Minibinder variants against a bacterial PIN domain-containing protein

The target is a bacterial PIN domain-containing protein: MKVYLDNCMFNRPFDNQTNLRVRIETEAKLYIQEKIKLGDFFLIWSYILDFENFQNPFAERKQAIAKWRNLASVDIEETALLLANAQFFVSLGIKAKDALHVACAIEGKADYFLSTDDKLLKKLATQAQIIAINPVDFIKVLEHDY

The starting minibinder is: SEELRRRNAKTLEDMRILMIRAKEKKDFKEALAAFKKAYKDFSEQEEKGAGLKLDVRVLKANIDVLRLLIKVTN

Predicted complex (target, then binder):
Amino acid sequence: MKVYLDNCMFNRPFDNQTNLRVRIETEAKLYIQEKIKLGDFFLIWSYILDFENFQNPFAERKQAIAKWRNLASVDIEETALLLANAQFFVSLGIKAKDALHVACAIEGKADYFLSTDDKLLKKLATQAQIIAINPVDFIKVLEHDY
Amino acid sequence: SEELRRRNAKTLEDMRILMIRAKEKKDFKEALAAFKKAYKDFSEQEEKGAGLKLDVRVLKANIDVLRLLIKVTN
Repeated sequence: MKVYLDNCMFNRPFDNQTNLRVRIETEAKLYIQEKIKLGDFFLIWSYILDFENFQNPFAERKQAIAKWRNLASVDIEETALLLANAQFFVSLGIKAKDALHVACAIEGKADYFLSTDDKLLKKLATQAQIIAINPVDFIKVLEHDY
Repeated sequence: SEELRRRNAKTLEDMRILMIRAKEKKDFKEALAAFKKAYKDFSEQEEKGAGLKLDVRVLKANIDVLRLLIKVTN
């Protein structure tokens, strides 16, 4: 299974834990991160994730996130098709940065695009090219209740 | 050399600040020109084995983000 993690998937564990939703999402993120470390999920990395981490003002967080790049099975660079796909997503009202992340996930043939950004997930819900999902909902998909 | 490493580090920090300012003012054309110049310089150094592959990659990503931001604002 190939997954693309939005930048928020790496940073969420340090957020305010008094919100029940944040706590549940944190547990889902930690489970997914562990599956990547074990090799059960294949991580897609991209030059846009390196861009996001370049902007990170917190040196310890920057270094911790950069280590995930070494675990990636696929590492996406710029292509003409990627840029064309990003322009299409911008035309749908998706922010430039997010459009590039989604285009990278498609280029990497992600089975799932994982994010805690509800506005982005809503905009992607009608797009057949990508399955964008919250980490909590992703865990439910994996469990396959009968 | 150490002088070149210091100069490159300063350039990258200046580029990081420039991107922040460009986003605040929503004025991306000057920032794009500066990132293209830095990208060319760092790419030329990397071709000579300077070990700047990640920095070149980040500069390219900034260029792609800026181009999309300019298209949205016309």

All structures and outcomes here come from comparing computer predictions of the complex, and none is measured.

1. What does p.Asp64Ile do in the binder's third helix? The candidate is predicted to bind far more weakly than the parent sequence. Aspartate hydrogen-bonds to target Tyr47, whereas isoleucine only rests against Tyr47 and Glu78. Here the lost bond may outweigh any relief from repulsion by Glu78.

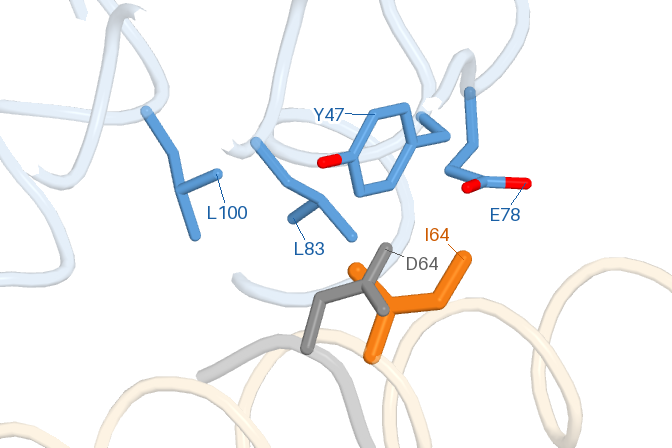
The p.Asp64Ile site, with the old side chain gray, the new one orange, and target residues including Tyr47 and Glu78 blue. Only one of the repeated predictions is pictured each time, with dashes for its possible hydrogen bonds; the discussion ignores those that don't recur across predictions.

2. How does p.Arg57Met fare on the same helix? Predicted binding is far weaker. Arginine forms salt bridges with target Asp50 and Asp75 and a hydrogen bond to the Ile76 backbone. Methionine's uncharged side chain cannot supply these, a plausible cause, although the candidate cannot be placed reliably.

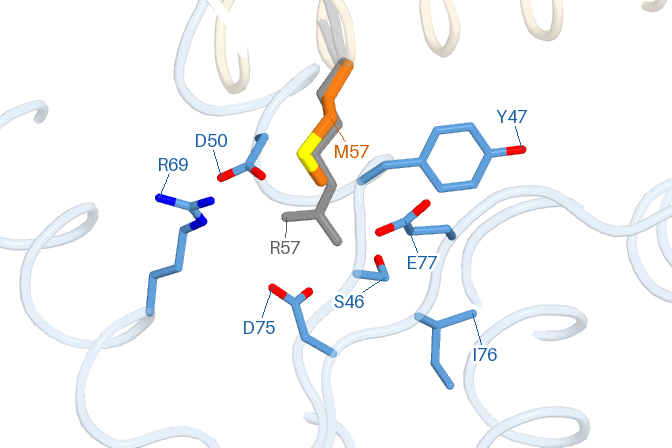
Mutation p.Arg57Met overlaid on the parent pose, near target Asp50 and Asp75.

3. What if p.Arg16Glu in helix 1 joins p.Leu54Ala and p.Ala61Tyr in helix 3? The trio is predicted to bind much more weakly. The original residues touch target Phe54, Asp50 and the Tyr47/Phe51 pair, respectively. Tyrosine may overfill alanine's space, but with no dependable structure and three changes, blame cannot be assigned.

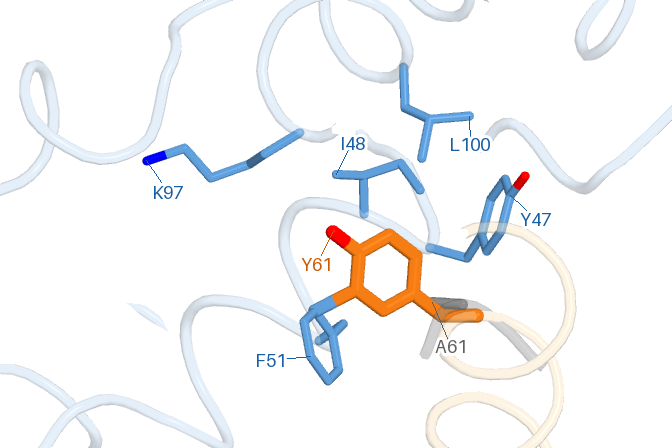
Mutation p.Ala61Tyr beside target Tyr47 and Phe51.

4. What comes of p.Leu54Asp in helix 3? Predicted binding is about the same, so the parent sequence stays. Leucine's contact with target Asp50 gives way to a salt bridge with Arg69. Contacts lost by binder Arg57 and Lys60 may offset that gain.

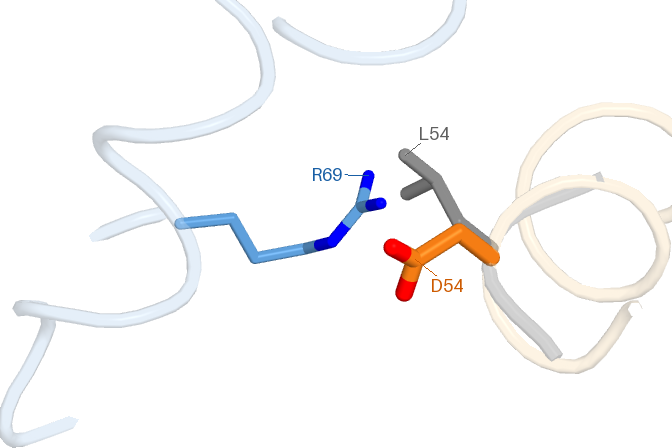
Mutation p.Leu54Asp near target Arg69, with the parent overlaid on the new pose.

5. How does helix 3 take p.Asp64Asn? This candidate is predicted to bind far more weakly. The neutral amide hydrogen-bonds to target Glu78 instead of Tyr47, and binder Lys60 loses touch with Glu78. In this parent sequence, the original bonding arrangement seems preferable.

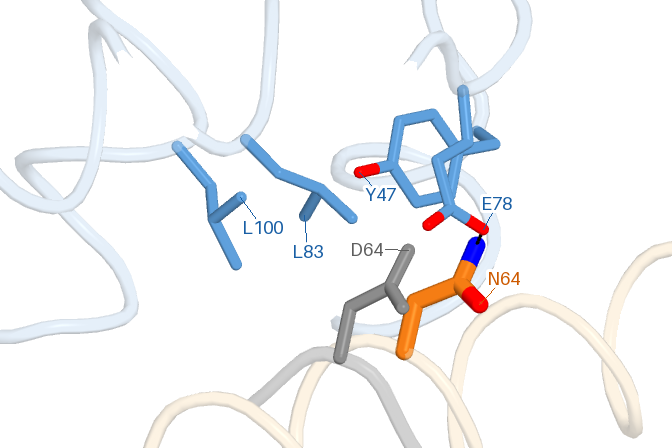
Mutation p.Asp64Asn with target Tyr47 and Glu78.

6. What about p.Arg57Leu in helix 3? Much weaker binding is predicted, and no trustworthy pose emerges. Like methionine, leucine offers no charge to target Asp50 and Asp75, suggesting that hydrophobic bulk is a poor substitute beside this acidic pair.

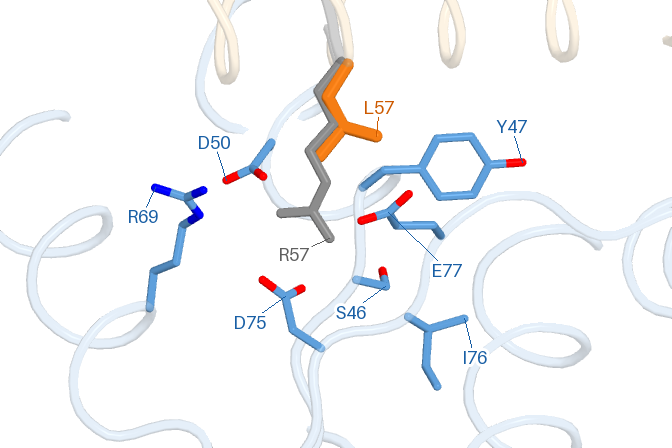
Mutation p.Arg57Leu overlaid on the parent pose, near target Asp50 and Asp75.

7. What follows from p.Val58Leu in helix 3? Predicted binding weakens sharply. Leucine keeps valine's contacts with target Asp50 and Phe54 and reaches Lys62, but binder Arg16, Leu54 and Arg57 each lose a contact. Although other contacts form, the longer side chain may disturb the fit.

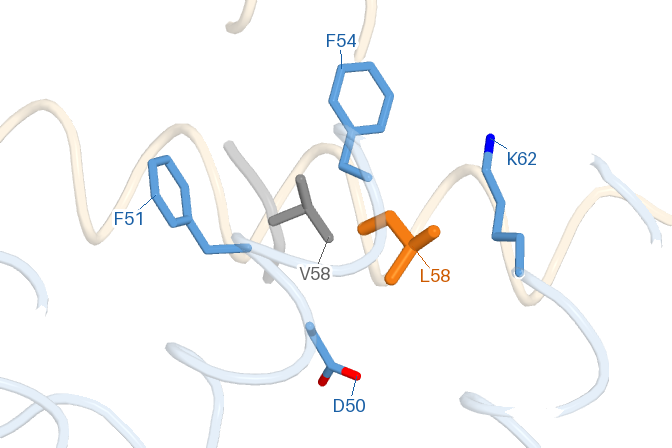
Mutation p.Val58Leu among target Asp50, Phe54 and Lys62.

8. How do p.Arg57Ser, p.Val58Ile and p.Val65Phe act together in helix 3? The candidate is predicted to bind more weakly. It sits differently: Ser57 lacks arginine's salt bridges, Ile58 only grazes target Phe54, and Phe65 keeps target Phe51 while trading Leu100 for Gln55. Their individual effects cannot be separated.

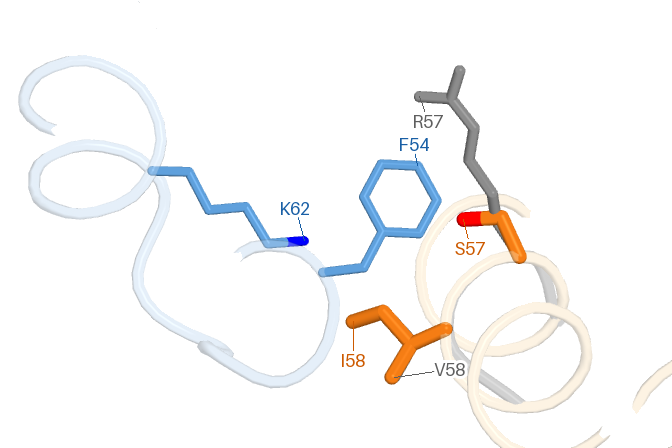
Mutations p.Arg57Ser and p.Val58Ile near target Phe54 and Lys62, with the parent overlaid on the new pose.

9. What does p.Lys23Glu do in helix 1? The candidate is predicted to bind more tightly and becomes the parent sequence. Lysine only brushes target Phe51, whereas glutamate forms a salt bridge with target Lys97, the likely benefit. Binder Met15 and Phe35 also meet target Phe54, though Leu54 and Arg57 give up some contacts.

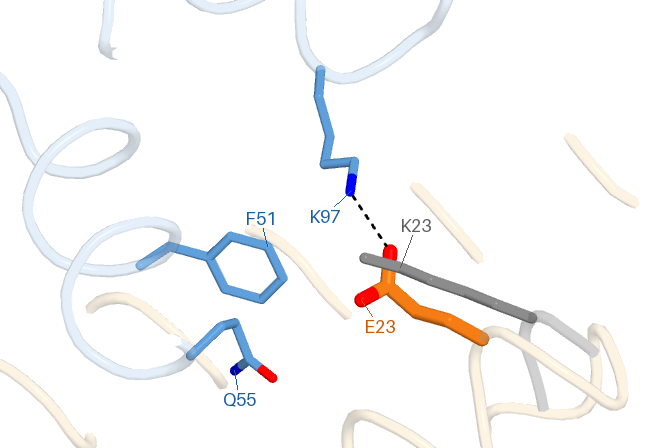
Mutation p.Lys23Glu with target Phe51, Gln55 and Lys97.

10. How does p.Val58Leu fare in helix 3 of this parent sequence? Again, far weaker binding is predicted. Valine touches target Phe54, while leucine also reaches Asp50 and Lys62. Binder Arg16 loses Phe54 in both backgrounds, which suggests that extra bulk here displaces a neighbor.

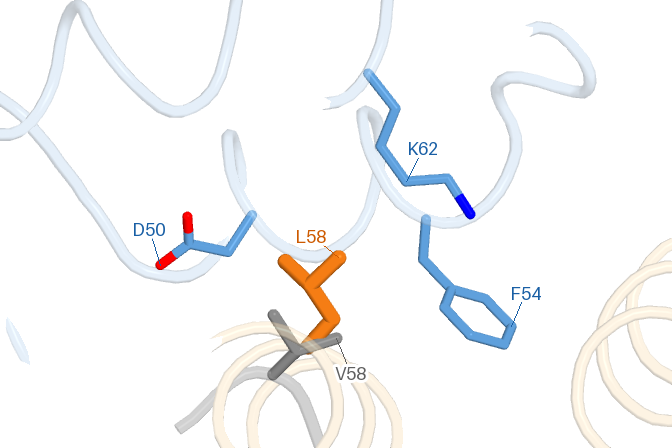
Mutation p.Val58Leu beside target Asp50, Phe54 and Lys62.

11. What happens with p.Met15Leu in helix 1? Tighter binding is predicted, and the mutation is carried forward. Both side chains lie against target Phe54, and binder Asn62 loses its contact with that ring. The contacts do not explain the gain, though the less flexible leucine may be easier to hold in place.

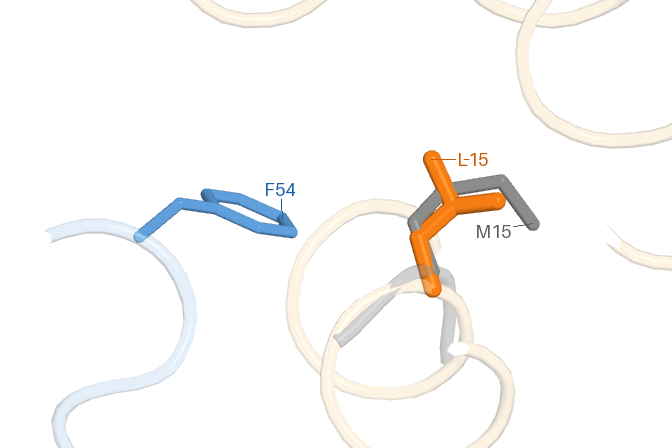
Mutation p.Met15Leu next to target Phe54.

12. What results from p.Arg16Tyr in helix 1 with p.Ala61Tyr and p.Val72Ile in helix 3? The combination is predicted to bind far more weakly, and its placement is uncertain. In the parent sequence, Arg16 touches target Phe54, Gln55 and Pro57, Ala61 meets target Tyr47, and Val72 skims target Ala96. Crowding by Tyr61 is again plausible, but it is never tested alone.

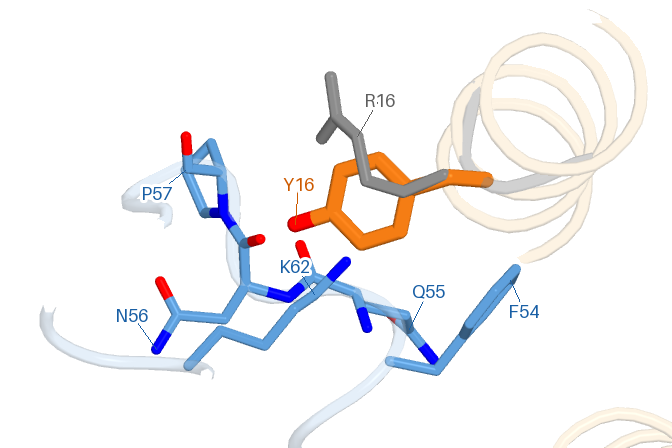
Mutation p.Arg16Tyr overlaid on the parent pose, near target Phe54, Gln55 and Pro57.

13. And p.Leu12His in helix 1 with p.Asp64Tyr and p.Leu69Met in helix 3? Predicted binding falls steeply. Beforehand, Leu12 rests on target Phe54, Asp64 meets target Tyr47 and Glu78, and Leu69 makes only glancing contact. Polarity at 12 or bulk at 64 could be responsible, but there is no reliable pose to consult.

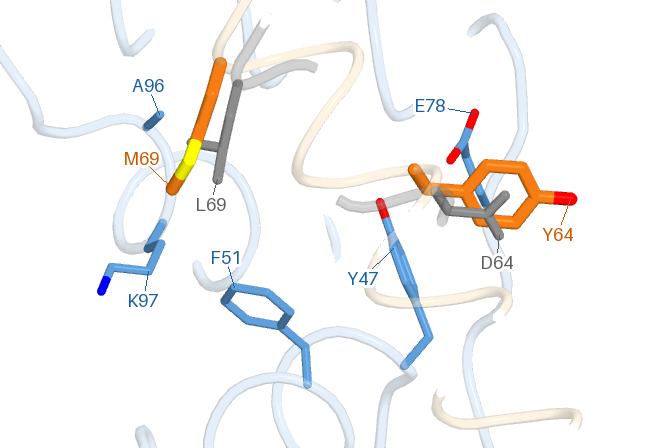
Mutations p.Asp64Tyr and p.Leu69Met with target Tyr47, Phe51, Glu78 and Ala96.

14. What is the effect of p.Lys71Tyr, near the end of helix 3? Predicted binding hardly changes, and lysine stays. Both side chains scarcely reach target Gln87, so the ring presumably has little surface to cover.

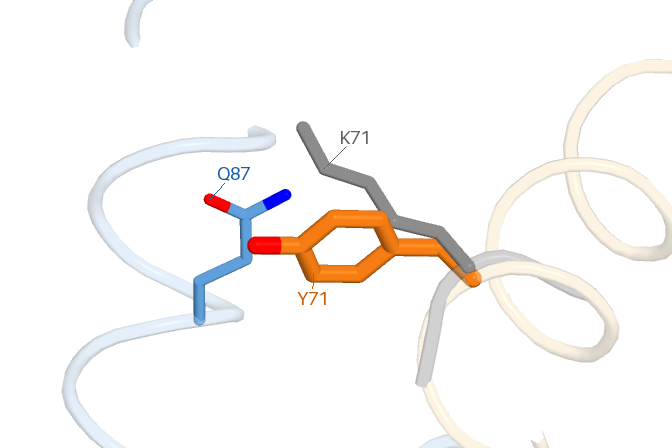
Mutation p.Lys71Tyr near target Gln87.

15. How does p.Met19Val in helix 1 combine with p.Leu54Asn and p.Leu68Phe in helix 3? The candidate is predicted to bind more tightly, and all three enter the parent sequence. Phe68 retains leucine's contacts with target Leu83 and Leu100 and adds Ala86, Val90 and Ala96. Val19 keeps target Phe51 and Gln55, while position 54 goes from marginal contact to none that persists. Binder Arg16 gains a hydrogen bond to the target's Gln55 backbone, and Arg57 loses its bridge to target Asp75. Fuller hydrophobic packing by Phe68 may contribute, but no candidate isolates it.

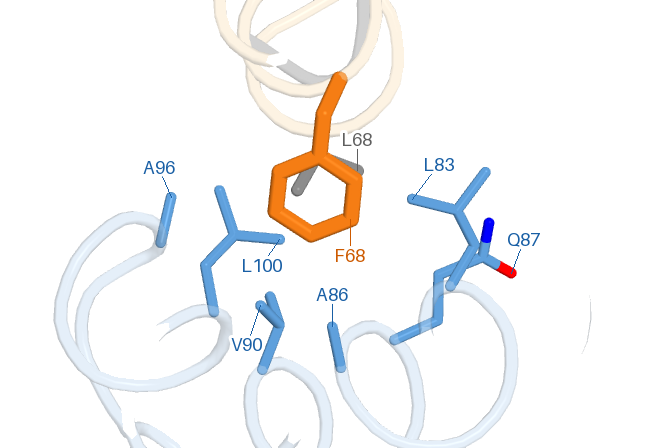
Mutation p.Leu68Phe among target Leu83, Ala86, Val90, Ala96 and Leu100.

16. What does p.Glu23Leu do in helix 1? Binding is predicted to be similar, so glutamate remains. Leucine keeps target Phe51 but gives up the Lys97 salt bridge and Gln55 hydrogen bond, and binder Arg57 loses its bridge to target Asp50. Hydrophobic contact may compensate, or the earlier gain at 23 may owe something to simply removing a positive charge near Lys97.

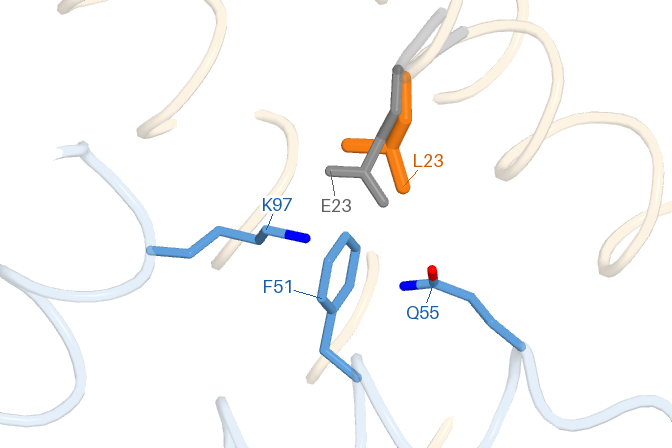
Mutation p.Glu23Leu with target Phe51, Gln55 and Lys97.

17. How does p.Asp64Asn fare in helix 3 now? Predicted binding is essentially unchanged, and aspartate is retained. Both residues lie against target Tyr47 and Glu78. This parent sequence already lacks the hydrogen bond from Asp64 to Tyr47, which may be why a previously costly mutation is tolerated.

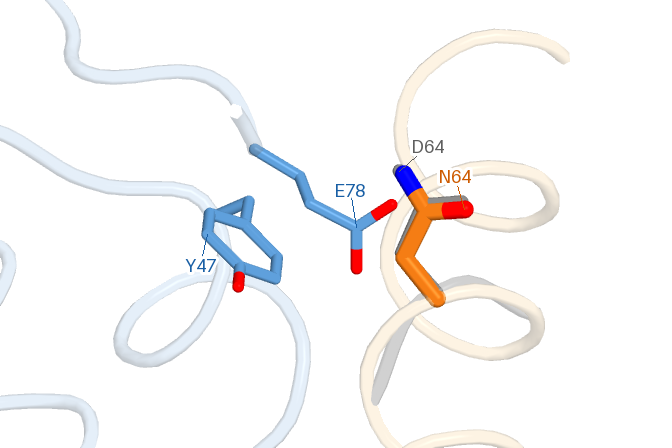
Mutation p.Asp64Asn beside target Tyr47 and Glu78.

18. What about p.Asp41Glu in helix 2? The candidate is predicted to bind about as tightly as the parent sequence and is not adopted. Neither residue makes lasting contact with the target, so lengthening the side chain probably matters little.

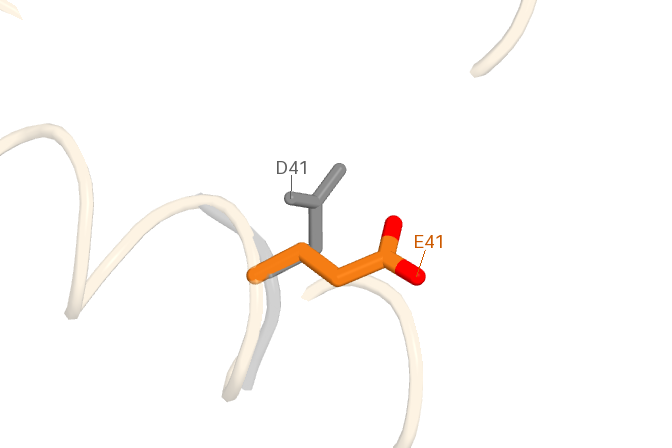
Mutation p.Asp41Glu, with no target residue close enough to draw.

The best design overall is candidate 15, which carries p.Met15Leu, p.Met19Val, p.Lys23Glu, p.Leu54Asn and p.Leu68Phe. It is predicted to bind far more tightly than the starting minibinder, with a confidently modelled interface.

Its sequence is: SEELRRRNAKTLEDLRILVIRAEEKKDFKEALAAFKKAYKDFSEQEEKGAGLKNDVRVLKANIDVLRFLIKVTN

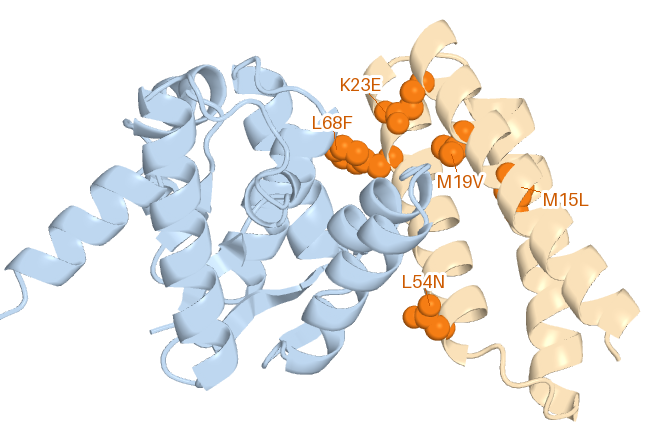
The final complex, with the target pale blue, the binder pale orange and side chains that differ from the start as orange spheres.

What does this target want from a binder? The predictions favor hydrophobic coverage, mainly from helices 1 and 3. Binder Leu12, Leu15, Phe35 and Val58 surround target Phe54, joined by Arg16, which also hydrogen-bonds to the target backbone. Binder Val19, Asn62, Val65 and Leu66 cover target Phe51, and the small Ala61 lies against target Tyr47. Binder Phe68 brings a large nonpolar ring to the patch around target Val90 and Leu100.

Among polar positions, the predictions favor arginine at 57 near target Asp50, although its individual salt bridges can lapse without apparent cost. At 23, near target Lys97, they prefer glutamate to lysine, and leucine serves about as well as glutamate. Aspartate is the safest choice at 64, with asparagine tolerated only in the later background. Positions 41, 54 and 71 appear more forgiving. The predictions argue against methionine or leucine at 57, leucine at 58 and isoleucine at 64, and less certainly against tyrosine at 61 or 64, which appears only alongside other mutations.